# A minibinder against a gammaproteobacterial DUF2835 family protein

This site on a DUF2835 family protein from Gammaproteobacteria posed a mixed chemical problem. Its strands offered backbone hydrogen-bonding groups, while aliphatic and aromatic side chains lay among charged ones, so a binder had to cover nonpolar surface without stranding polar groups away from water. All structures were computed rather than measured, as was every verdict on whether a substitution strengthened, weakened or preserved binding.

Target sequence: MPSIDVIIELSAAQCRAHYAGSVDHVYARSVDGRRVLLPAQALRRVVTRDGVHGVYRLSYDATGRFESLQRLSDSVR

Starting binder: QDSNYKVYIPDRSAAEVLKILRKKGLKSYKEGDSTYYLIDGKLYLKHGNSLFEILDPEAAENPDKPKPVFARRVN

This is the structural model for those sequences.
């Protein structure tokens, strides 16, 4: 199952404005330096009151369809 | 589900592509299966049948704390 680890830093306000319907994708940097365009709807799986902050494992199938987004950050969040 | 659930991993950042387009005076730049277009100061990415407007393409160039760049499907 293909996956890529991405760095996301969005404030709660950015998440709310962005979910209001004008943004379909987030363009983020992977840990290994690649650029990743992931579905904005994926952020709903990981957003908190503080926004989205940390390193996340993005999983997708062989056709590129989004499957999961899982936080990999340490315990100090 | 539908195409709004697709993950795309282009080889170059949107900011790098914008820099190339501006430096060479080009209106489009093809990279693999993707093509970028610079139209009226706006950057678009075409991949397959999907066309995205890249919002604030220069925001993601901070390697220490990269900010996600938002994109909007336009077709």
């Amino acid at each position: 199952m293909p996956s890529i680890d991405v760095i996301i830093e969005l404030s709660a306000a950015q998440c709310r404005a962005h979910y209001a319907g004008s943004v379909d994708h987030v363009y983020a940097r992977s840990v290994d330096g690649r650029r990743v365009l992931l579905p904005a709807q994926a952020l709903r799986r990981v957003v908190t009151r503080d926004g989205v902050h940390g390193v996340y494992r993005l999983s997708y199938d062989a056709t590129g369809r989004f499957e999961s987004l899982q936080r990999l950050s340490d315990s100090v969040r | 589900q539908d195409s709004n659930y697709k993950v795309y991993i282009p080889d170059r950042s949107a900011a790098e592509v914008l820099k190339i387009l501006r430096k060479k005076g080009l209106k489009s730049y093809k990279e693999g299966d993707s093509t970028y277009y610079l139209i009226d100061g706006k950057l678009y990415l075409k991949h397959g049948n999907s066309l995205f407007e890249i919002l604030d393409p220069e925001a993601a160039e901070n390697p220490d704390k990269p900010k996600p760049v938002f994109a909007r499907r336009v077709n």

The 75-residue binder met the target mainly through its N-terminal loop and strand 5. Each step was made on the best design so far, called the parent, and compared with it. Residues belong to the binder unless marked as the target's.

## The N-terminal loop and strand 5

In step 1, S3E ranked about level with the parent and was not kept. S3, in the loop, had only grazed target H25, so there was probably little to lose, although the glutamate could not be placed reliably.

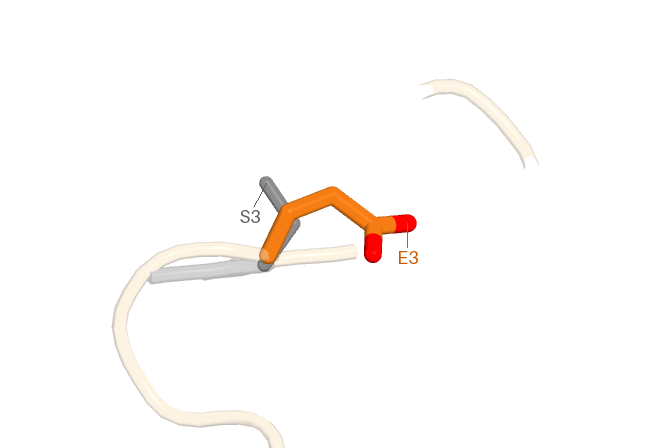
S3E, with no target residue near enough to draw; close-ups show old side chains in gray, new ones in orange and target residues in blue. Dashes in these pictures mark polar contacts in a single prediction; only those that persist from model to model count as bonds in the text.

Step 2, V7Y/Y8I, was predicted to bind more weakly. V7 had nestled against target L58, Y60 and F66, while Y8 had lain on target L37 and paired with its backbone. Tyrosine may have been too large for the valine's niche, but the variant's pose was uncertain and neither substitution was tested alone.

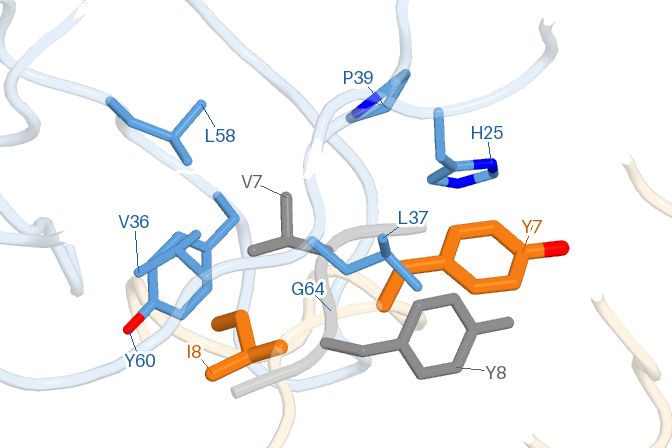
V7Y/Y8I laid onto the parent's pose, with target H25, L37, L58 and Y60.

Y5F/I9K scored below the parent in step 3. Y5 had hydrogen-bonded to target Q41, and I9 had rested against target R34, V36 and Y60. Losing the hydroxyl or bringing a positive charge near that arginine could each have been costly; no trustworthy pose emerged to distinguish them.

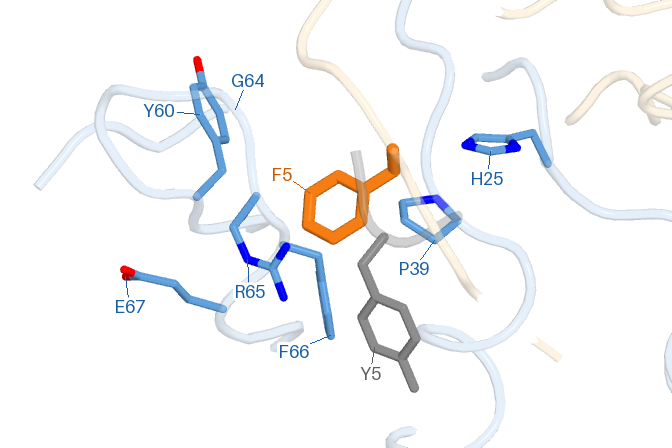
Y5F laid onto the parent's pose, with target P39, R65 and F66.

Step 4 combined S13Y/A71T and ranked worse. S13 had touched target R35, and A71, on strand 5, had made backbone hydrogen bonds with target D24 and H25. Both replacements added bulk, but without a dependable model the cause stayed open.

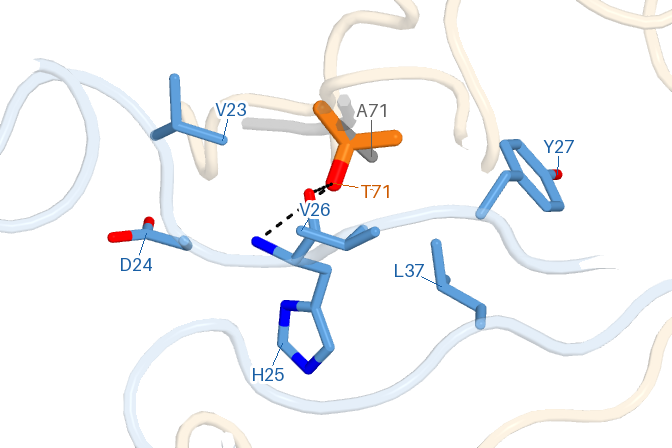
A71T with target D24, H25, Y27 and L37.

With K6E, step 5 left predicted binding about unchanged, and the parent stayed. The backbone hydrogen bond to target H25 survived, whereas the lysine's bond to the target T63 backbone and its packing against target G64 and R65 disappeared. The contacts did not explain why this cost so little.

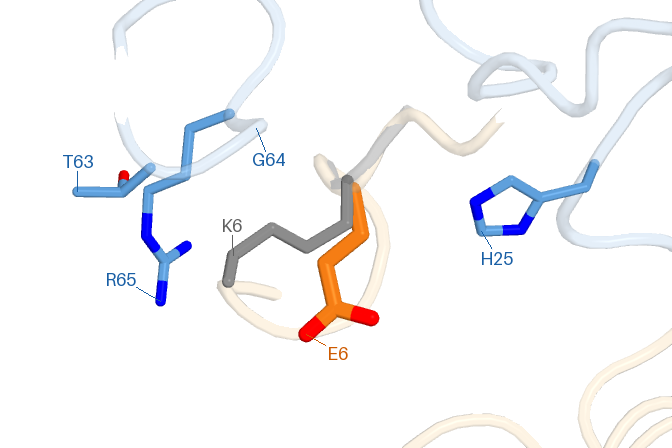
K6E with target H25, T63, G64 and R65.

Step 6, Y8L/A71L, was predicted to bind more tightly and became the parent. L8 reproduced the tyrosine's contacts with target L37. L71 kept the strand pairing and also reached target H25 and L37, plausibly covering surface that alanine was too short to bury. Elsewhere, E16 gained a salt bridge to target R35, P10 met target L37 and F52 met target D24, while I9 left target V36 and A14 left target Y27.

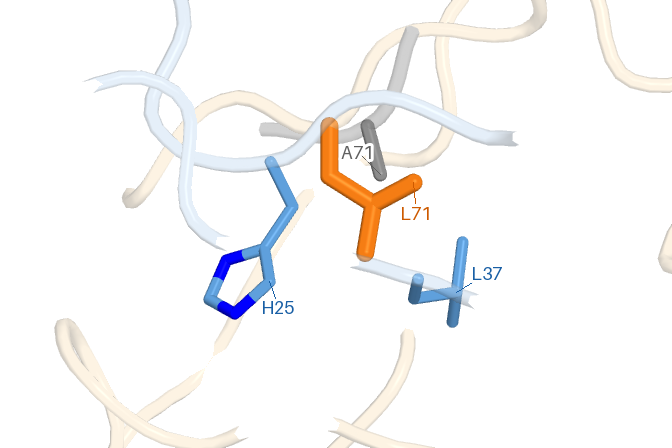
A71L with target H25 and L37.

## The entry to helix 1

In step 7, A14P ranked far better and was carried forward. A14, in helix 1, had no stable target contact in the parent. The proline settled against target Y27, as did neighboring S13. Proline rings suit aromatic faces, and the restricted backbone may also have steadied the start of the helix.

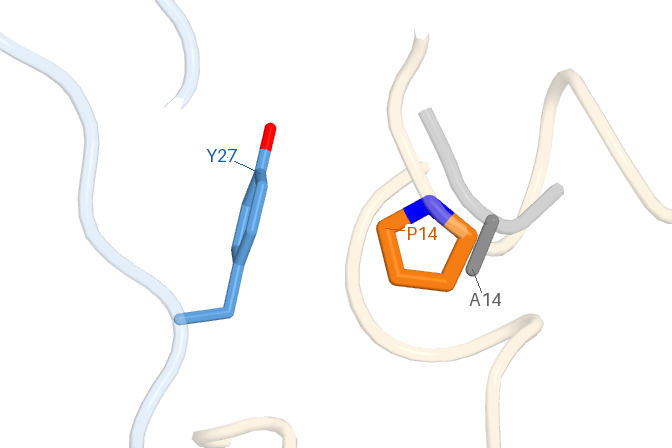
A14P with target Y27.

R12G, in step 8, was computed to be strongly unfavorable. Arginine and glycine alike only brushed target R35 from this loop position. However, P10 and E16 lost their contacts with target R35, and S13 left target Y27, despite new packing by F52 and P68 elsewhere. Glycine's flexibility may have loosened the loop that positioned its neighbors.

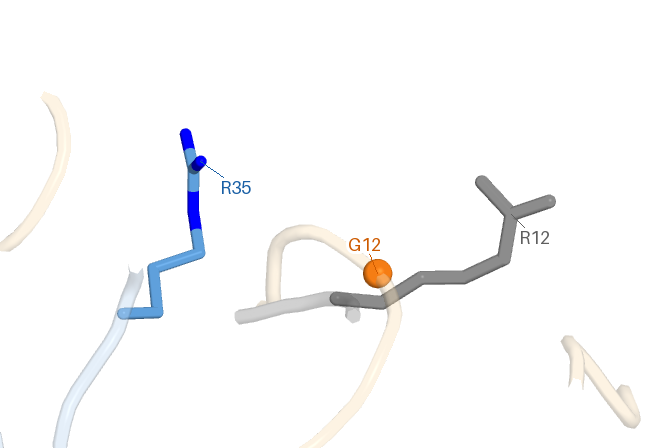
R12G with target R35.

## Positions around target H25

Step 9, the reversion L71A, was predicted to bind worse. The backbone bonds remained, but packing against target H25 and L37 vanished, along with the contacts of P10 with target L37 and S13 with target Y27. Because L8 stayed in place, this isolated a contribution from the L71 side chain.

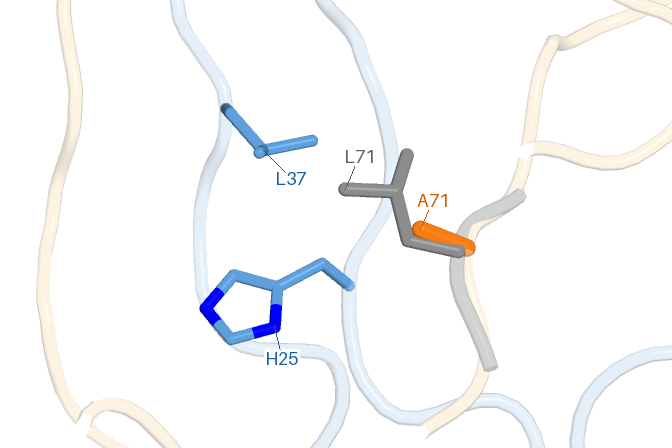
L71A with target H25 and L37.

In step 10, S3E/L71A scored below the parent. Position 3 still only skimmed target H25, while alanine again gave up the leucine's packing. The resemblance to step 9 suggested that L71A accounted for most of the decline.

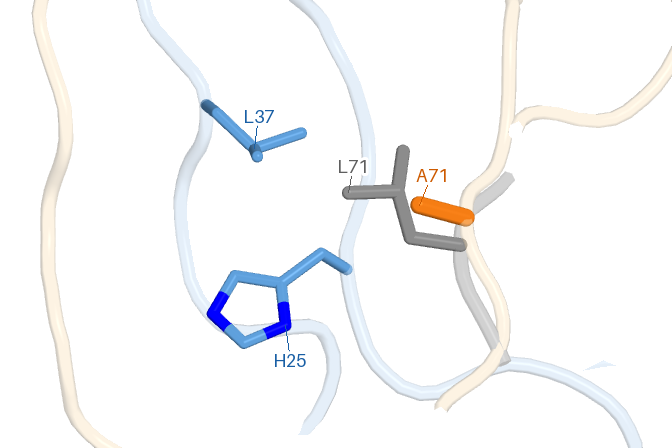
L71A in the double variant, with target H25 and L37.

Step 11, S3E/K6E, ranked far worse. The binder adopted a different pose, in which E3 had no lasting contact and E6 formed a salt bridge with target R35 in place of the lysine's contacts with target H25, T63 and G64. Each substitution had been neutral alone in the starting design, so either their combined charge or the changed parent may have mattered.

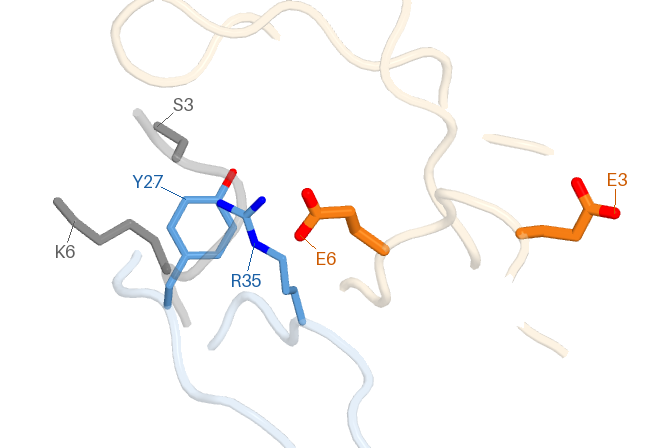
S3E/K6E with target Y27 and R35, the old binder laid onto the new pose.

K6E/L71A was predicted to bind much more weakly in step 12. E6 lost the hydrogen bond to the target T63 backbone and the packing around it, and A71 no longer lay against target H25 and L37. The drop exceeded that of L71A alone, suggesting that the lysine mattered more here than in the starting design.

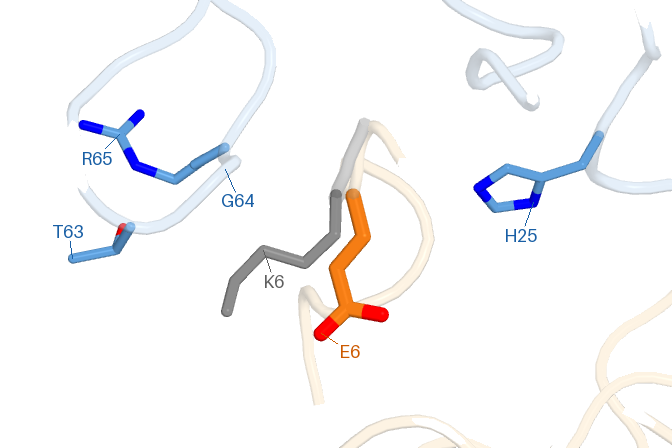
K6E in the double variant, with target H25, T63, G64 and R65.

## Along the loop and strand 5

Step 13, P10A/R73Q, scored far below the parent. In the loop, A10 exchanged the proline's packing against target R35 and L37 for a backbone hydrogen bond to that arginine, which S13 no longer touched. On strand 5, Q73 kept the backbone bond to target D24. The lost packing was a plausible cause, but the two substitutions were not separated.

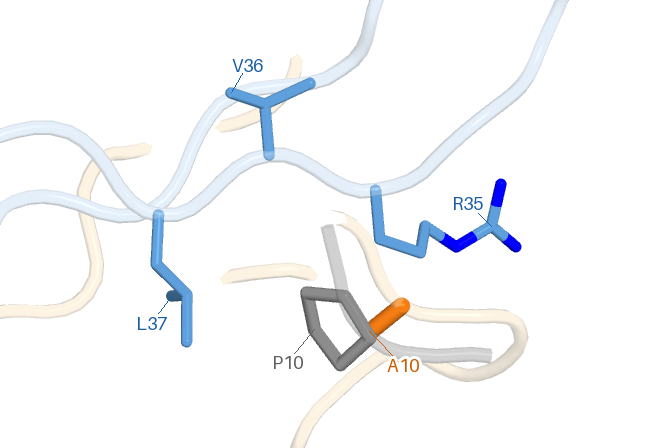
P10A with target R35, V36 and L37.

In step 14, F70N was computed to be highly unfavorable. The phenyl ring on strand 5 had spanned target H18, V23 and V26, of which asparagine reached only V23. A small polar amide was presumably a poor cover for this largely nonpolar patch.

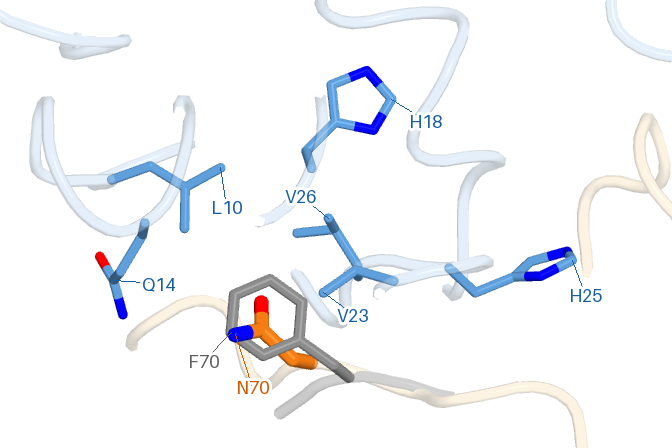
F70N with target L10, H18, V23 and V26.

S3N ranked worse in step 15. Serine and asparagine both made only glancing contact with target H25 from the loop, so the contacts offered no explanation.

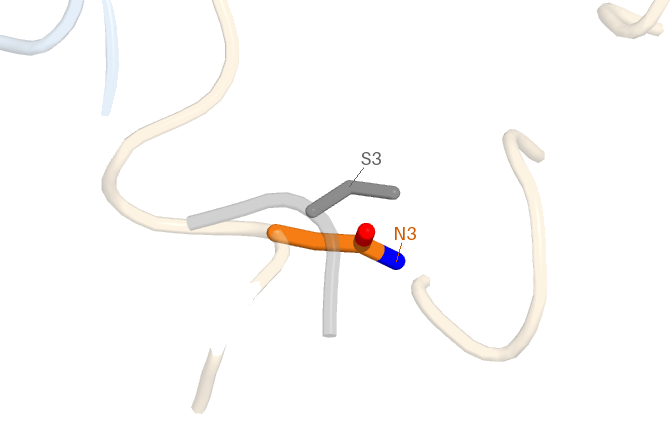
S3N, with no target residue close enough to be shown.

For step 16, R73V was predicted to bind much worse. Valine preserved the backbone bond to target D24 and even added packing there, while S13 lost target R35. Arginine may have suited the acidic neighborhood better, which would also fit step 13, although the parent showed no salt bridge there.

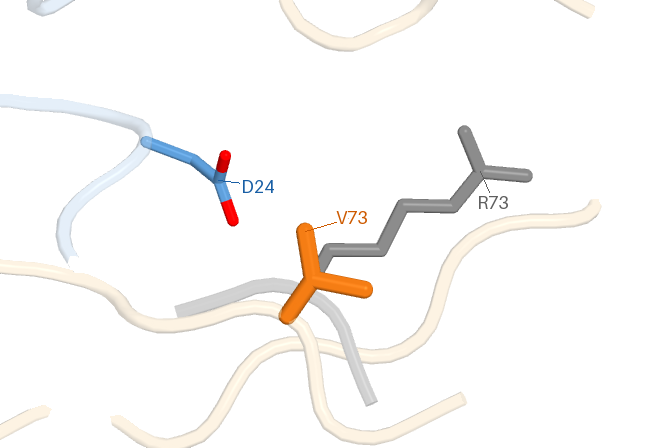
R73V with target D24.

## The loop beside target T63 to F66

Step 17, K6Y, scored far below the parent. Tyrosine kept the packing against target T63 and G64 and extended it to target R65, but lost the hydrogen bond to the target T63 backbone. As in steps 11 and 12, that bond or the positive charge seemed to matter in this parent, though step 5 had tolerated losing both.

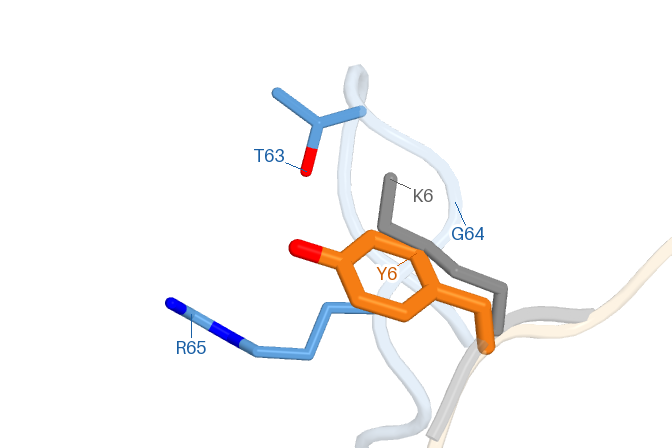
K6Y with target T63, G64 and R65.

In step 18, Y5G was predicted to bind better and was kept. In the parent, Y5 had leaned on target R65 and no longer bonded to target Q41. Glycine shed that packing and retained the backbone pairing with target F66. Its freedom may have eased the loop's fit, but the contacts alone did not account for the gain.

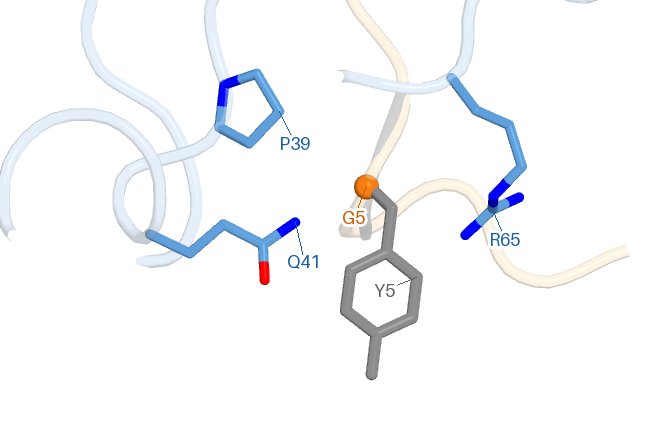
Y5G with target P39, Q41 and R65.

## The whole interface

The best design carried Y5G/Y8L/A14P/A71L and ranked far better than the start.

Final binder: QDSNGKVLIPDRSPAEVLKILRKKGLKSYKEGDSTYYLIDGKLYLKHGNSLFEILDPEAAENPDKPKPVFLRRVN

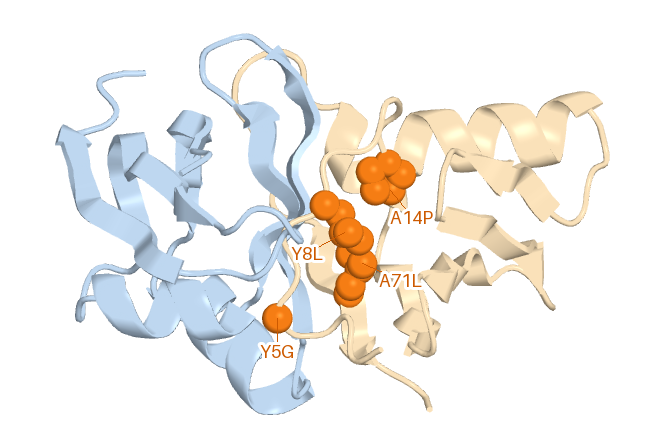
The final complex, with the target in pale blue, the binder in pale orange and side chains that differ from the start as orange spheres.

The predictions favored two stretches of backbone pairing supported by nonpolar side chains. In the loop, G5, V7 and L8 paired with target F66, G64 and L37, with the compact V7 tucked among target P39, L58, Y60 and F66. On strand 5, V69 paired with target Y27, and L71 with target D24 and H25. The clearest packing preferences were proline at 14 against target Y27, phenylalanine at 70 over target H18, V23 and V26, and leucine at 71 against target H25 and L37.

The predictions also favored glycine over tyrosine at 5 and, in the improved binder, lysine at 6 and arginine at 12 and 73, even though those arginine side chains had little direct contact. They disfavored glycine at 12, asparagine at 3 or 70, alanine at 71, valine at 73 and tyrosine at 6. Glutamate at 6, bulk at 7, charge at 9 and loss of P10 also looked worth avoiding, but fared poorly only in paired substitutions.